Side-chain changes in a minibinder against a PTS EIIA type-4 domain-containing protein

Our target was a PTS EIIA type-4 domain-containing protein from Gemmatimonadota.

Target sequence: MSDGVEQETPVRAIVAGHGTFASGIISAVDQITGRGGQFVAFSNTGLGLDDIQGTLAAALDASHARVIFTDLPAGSCTMAVRRMIRDRPGVLLVTGINLSLLLDFAMQDDADPAHAVQAALDRGRASMVVHGA

Starting sequence of the 70-residue minibinder: SKKMSRGDKIFLGQLDDQIKELEAQEERAIKKARLTADDPEKEVAKIRAHYKKRIRIPEVLMERTIKASQ

Backbone model:
Amino acid sequence: MSDGVEQETPVRAIVAGHGTFASGIISAVDQITGRGGQFVAFSNTGLGLDDIQGTLAAALDASHARVIFTDLPAGSCTMAVRRMIRDRPGVLLVTGINLSLLLDFAMQDDADPAHAVQAALDRGRASMVVHGA
Amino acid sequence: SKKMSRGDKIFLGQLDDQIKELEAQEERAIKKARLTADDPEKEVAKIRAHYKKRIRIPEVLMERTIKASQ
């Protein structure tokens, strides 16, 4: 039986990264859309790999999030998540995110997680262009 | 009762930091609204409502983390 607090605070995703990356990109999504409340931030600052893994496990357990976004395609956050999700079916990892990716995900708050993630990934990749070359 | 893990303790610390940062953001937004908005008290009420929602999320996660460890 879920309590009313769980029904009122749906966390769709964790954002994990170095320094203030996660809180910063969530703040930008919130400024643009008002939808930053879909996310909880995690910082790897001062943490070794085992602590990162344990803390992200705590975050997943508390939030019930089905998606984790990381700042880089490799590195301590991504490595910890890859190890952790082997035992957590249904949790998706998206690495190396940018603002366009997270914005698109935030606007799809009723979509199937796998579909939402793929659409956000496509948008994020498409947003990276060179002008003036 | 369960004993709180190291990961739980670190997570709680990060959630507390997030709440403090959101409170600081709210304070700055309210100060700006009182200096610049056409209807400052209406804008302040919107800001307070928005940050109440934002802050509730890490508060709930803290409550769940503490409760699960007891």

Every structure, and every verdict on whether a mutation strengthened, weakened or preserved binding, came from computation rather than measurement.

With R54Q in place, binding was predicted to be weaker than for the parent, the best design so far, which here was the starting sequence. R54, on the binder's second helix, had formed a salt bridge with target D30 and rested against target G36. Glutamine still hydrogen-bonded to D30, but a neutral amide was apparently a poor substitute for a longer, charged side chain.

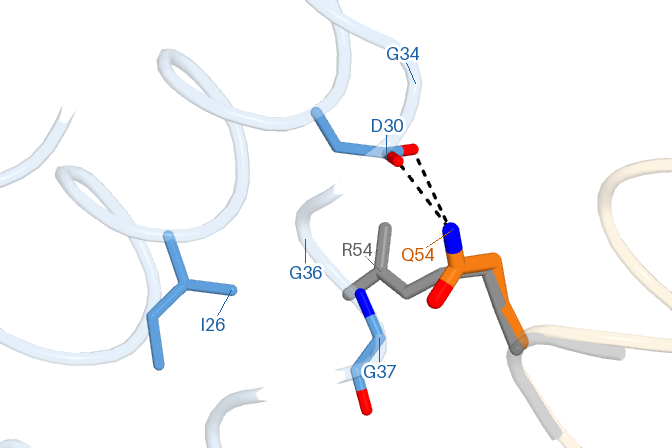
R54Q near target D30 and G36, with the old side chain in gray, the new one in orange and target residues in blue. Here and below, any dashes link polar atoms that lie close in one sampled model; the text counts only contacts that most of the models share.

When R54A was introduced instead, the modelled complex was far weaker. This candidate could not be placed reliably on the target, so we had no new contacts to read. Alanine can offer D30 neither a charge nor a side-chain hydrogen bond, which may be why it fared worse than glutamine. R54 stayed.

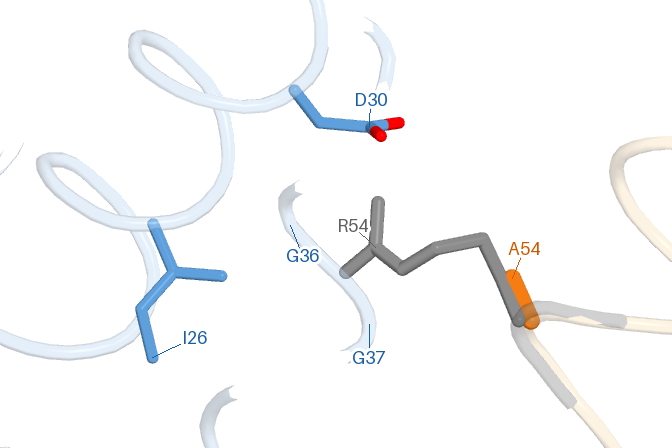
R54A laid onto the parent's pose, with target I26, D30, G36 and G37.

Consider R64A, near the end of the second helix. Relative to the parent, predicted affinity was lowered. The arginine had lain against target A62 and hydrogen-bonded to its backbone, whereas alanine hardly reached it. The binder also shifted, rearranging the contacts of its first helix, so R64 probably helped to hold the whole pose.

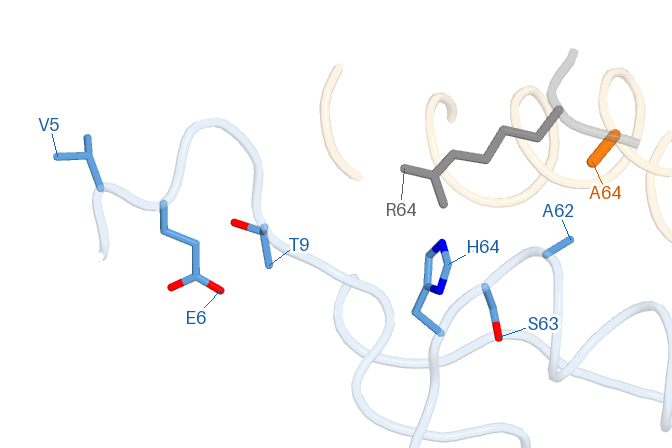
R64A with target A62, S63 and H64.

I10V, on the first helix, was judged likely to be detrimental to binding. Isoleucine had spanned target L47, D51 and T55, while valine, one carbon smaller, kept only L47. Neighboring binder residues both gained and lost contacts, but the simplest reading was that this patch needed the longer reach. The parent remained the starting design.

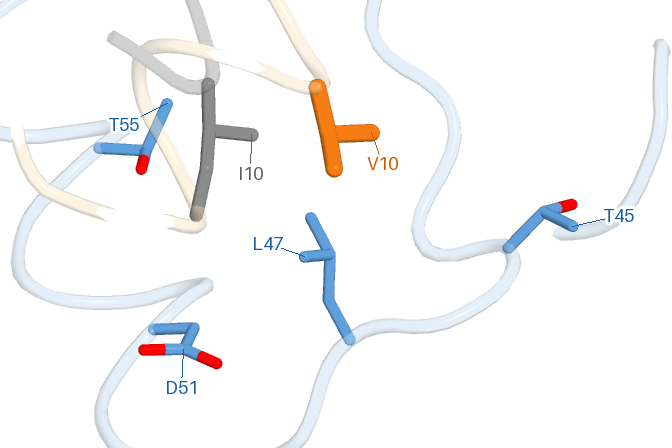
I10V with target L47, D51 and T55.

The T65V candidate was predicted to gain affinity, and it became the parent. On the second helix, threonine and valine alike only grazed target A62, so the direct contacts did not explain the gain. Elsewhere, binder F11 picked up a contact with target V40. Trading a hydroxyl for a methyl may have subtly changed how the helices settled.

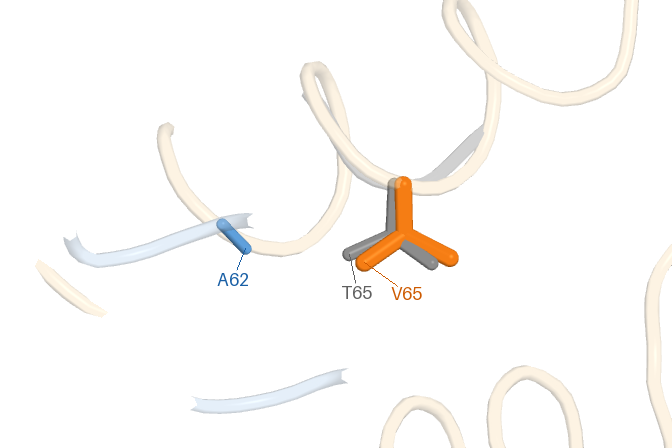
T65V beside target A62.

For R64Y against this new parent, the computed outcome was strongly negative for binding. Tyrosine still leaned on target A62, but the hydrogen bond to its backbone was gone. As alanine had suggested, arginine's polar tip seemed to matter, and a rigid ring may have been an added burden.

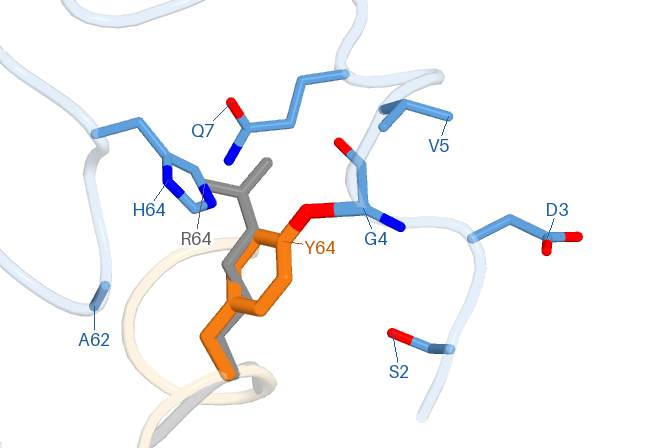
R64Y with target V5, Q7, A62 and H64.

With I57H in place, predicted binding was far weaker than for the parent. This second-helix isoleucine had been in contact with target T9. Histidine kept that contact, reached target G37 and even hydrogen-bonded to its backbone. Notice that more contacts did not mean a better design. Perhaps the new bond could not repay the cost of taking a polar ring out of water.

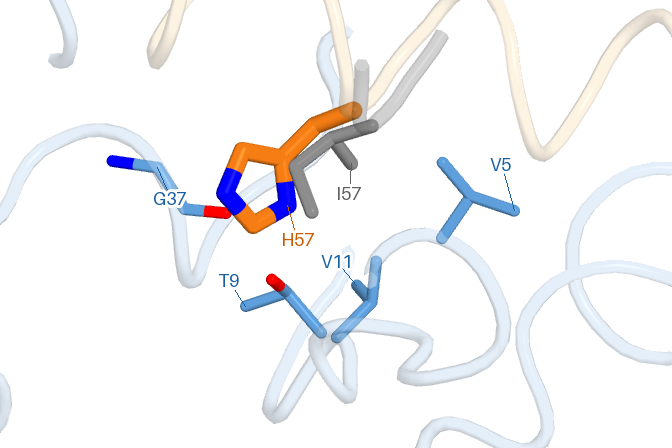
I57H with target T9, V11 and G37.

When L61F was introduced, the modelled complex was much weaker. Leucine, on the second helix, had nestled against target V40, A62 and S63. Phenylalanine added target V11 and A59, but binder R6 and I10 lost their packing against target D51, and I10 also lost target T55. The larger ring plausibly made room for itself at the first helix's expense.

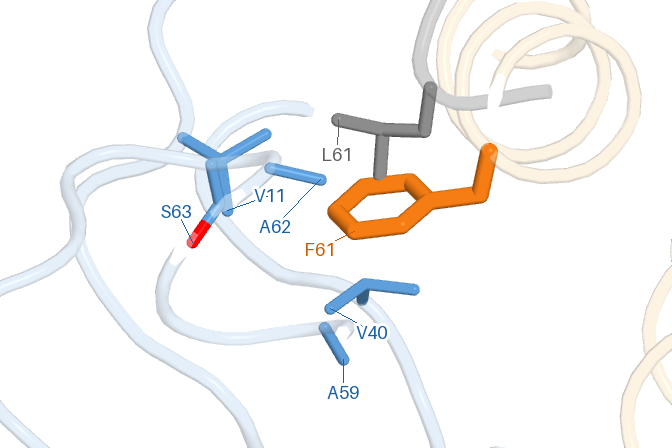
L61F with target V11, V40, A59, A62 and S63.

Now consider L61V. Expected affinity was lowered, though less severely than with phenylalanine. Valine held on to target A62 but fell short of V40 and S63, and new contacts from binder I57 and R64 did not make up the difference. Leucine appeared to be the size that fitted, and it stayed.

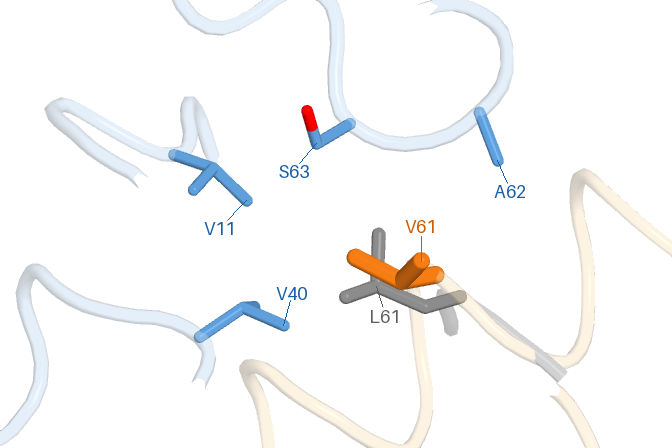
L61V with target V40, A62 and S63.

I57V was predicted to be beneficial for binding, and it joined T65V in the parent. Valine met target T9 just as isoleucine had, so the contacts offered no clear reason. Taken with the histidine result, this suggested a preference for something compact and nonpolar.

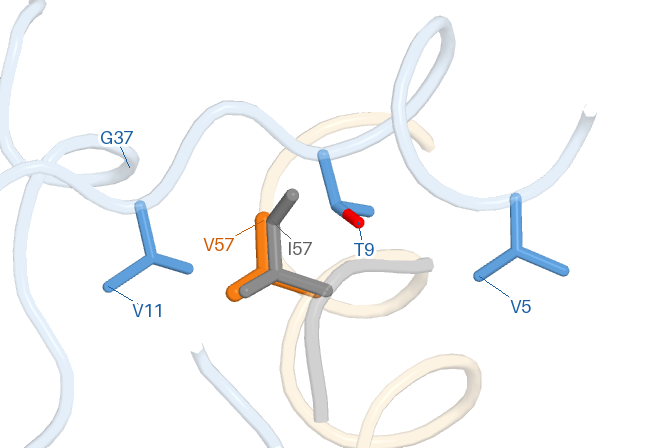
I57V with target T9, V11 and G37.

The R56Q candidate was expected to keep about the affinity of the parent, and it was not carried forward. R56, on the second helix, had made a salt bridge with target E8, while glutamine merely brushed target V5 and E8. Compare that with the same swap at binder position 54. This bridge, near the start of the target chain, may have been too exposed or mobile to contribute much.

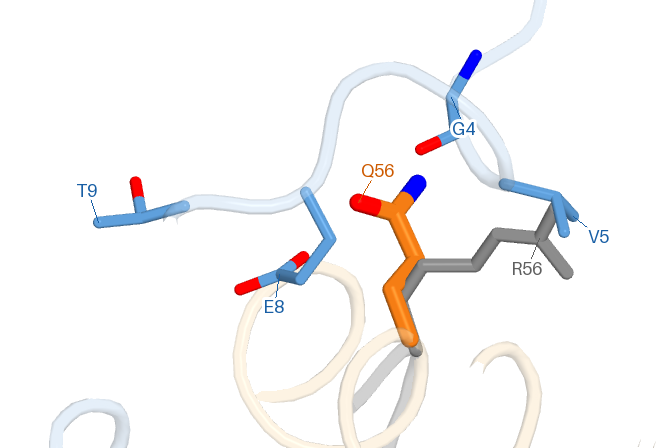
R56Q with target V5 and E8.

For Q25N, the computed outcome was essentially flat, and the parent stood. This first-helix glutamine had only skimmed target S27, and the shorter asparagine made no lasting contact with the target. There was presumably little to lose.

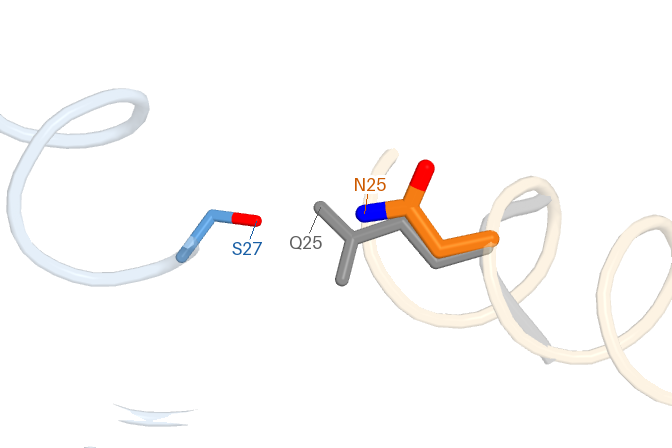
Q25N beside target S27.

With R6I in place, binding was modelled as weaker than for the parent. R6, early in the first helix, had lain along target D51 and formed a salt bridge with it. Isoleucine scarcely touched that aspartate. Binder V57 and L61 gained contacts with target G37 and V11, respectively, but these apparently could not replace the charge pair.

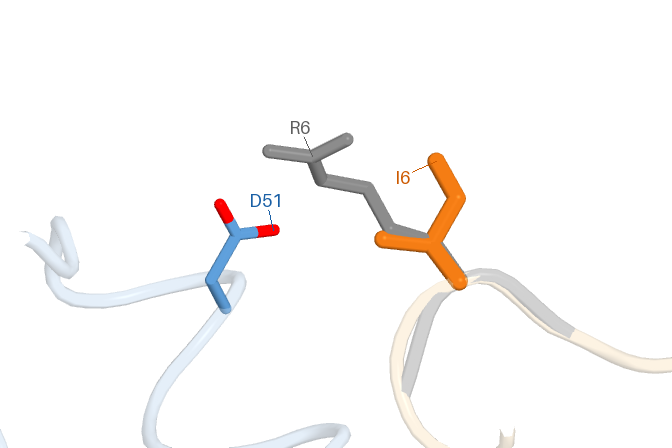
R6I beside target D51.

When V57F was introduced, the predicted complex was far weaker. Valine had sat against target T9, but the phenylalanine candidate gave no trustworthy pose, so any explanation was tentative. Both rings tried here, one polar and one nonpolar, had fared badly, which pointed to limited space more than to polarity alone.

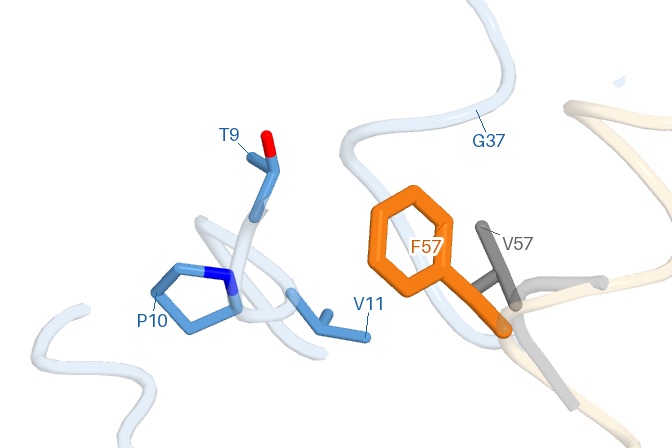
V57F with target T9, P10, V11 and G37.

Next, take R64K. Relative to the parent, computed affinity was lowered. In this parent, arginine touched target E6 and A62 and hydrogen-bonded to the A62 backbone. Lysine retained only the packing against A62. Positive charge alone seemed insufficient, and all three replacements at this position had lost the same hydrogen bond.

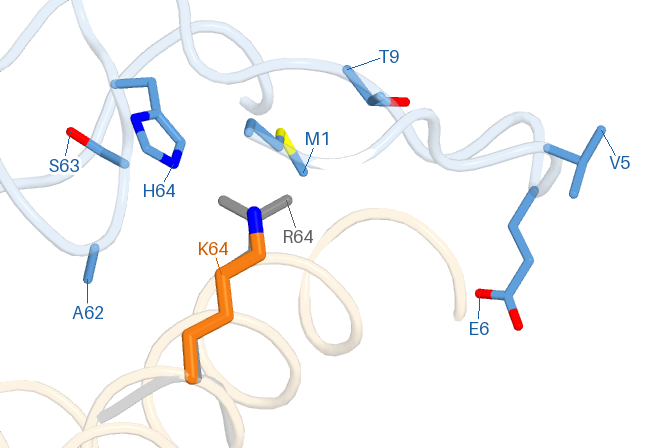
R64K with target E6, A62 and S63.

D8S, on the first helix, was judged likely to benefit binding, and it was kept. Both aspartate and serine made only glancing contact with target A58, while binder V57 gained a contact with target G37. Removing a negative charge may have eased repulsion from this acidic target, but the local contacts did not establish a cause.

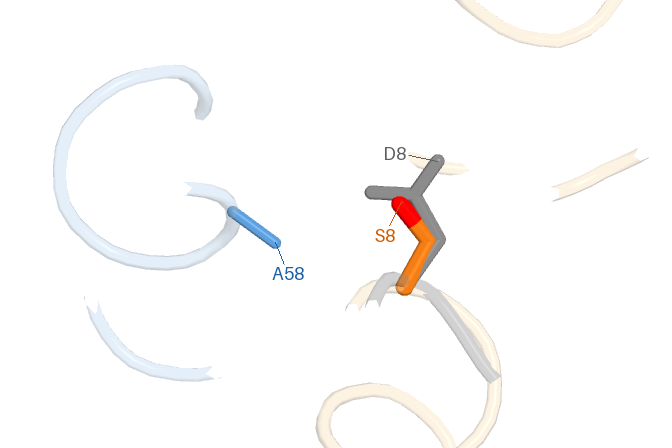
D8S beside target A58.

That left D8S/I57V/T65V as the best design overall, predicted to bind far better than the start and with a confidently modelled interface.

Final sequence: SKKMSRGSKIFLGQLDDQIKELEAQEERAIKKARLTADDPEKEVAKIRAHYKKRIRVPEVLMERVIKASQ

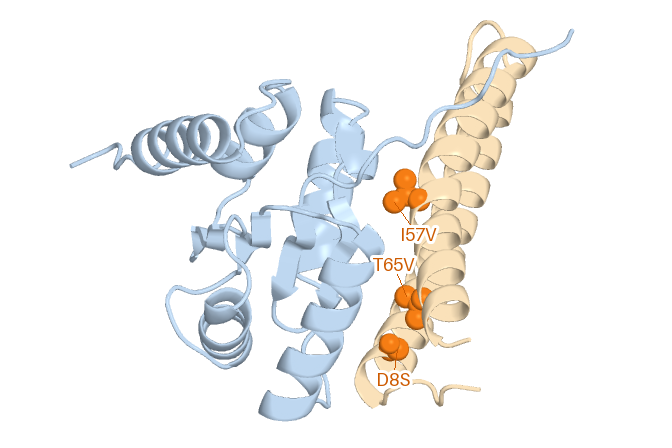
The whole final complex, with the target in pale blue, the binder in pale orange and the side chains of D8S/I57V/T65V as orange spheres.

So what did this target want from a binder? The predictions favored arginine at three binder positions: R6 and R54 to pair with target D51 and D30, and R64 to reach the backbone of target A62. They also favored aliphatic side chains of closely matched size, with I10 across target L47, D51 and T55, L61 against target V40, A62 and S63, and a compact V57 beside target G37. At the fringe, they preferred serine at binder position 8 and valine at 65, for less certain reasons, and were indifferent to the mutations tried at 25 and 56.

The rest of the modelled interface was never varied, so its preferences remained open. Binder F11 covered target V40, T55, A58 and A59, binder Q14 and Q18 hydrogen-bonded to the target's strand backbone at S43 and A41, and binder H50 gave target D30 another partner.

What the predictions advised against was replacing those three arginines, shortening binder I10 or L61, and putting a ring at binder position 57, 61 or 64, even where it added contacts.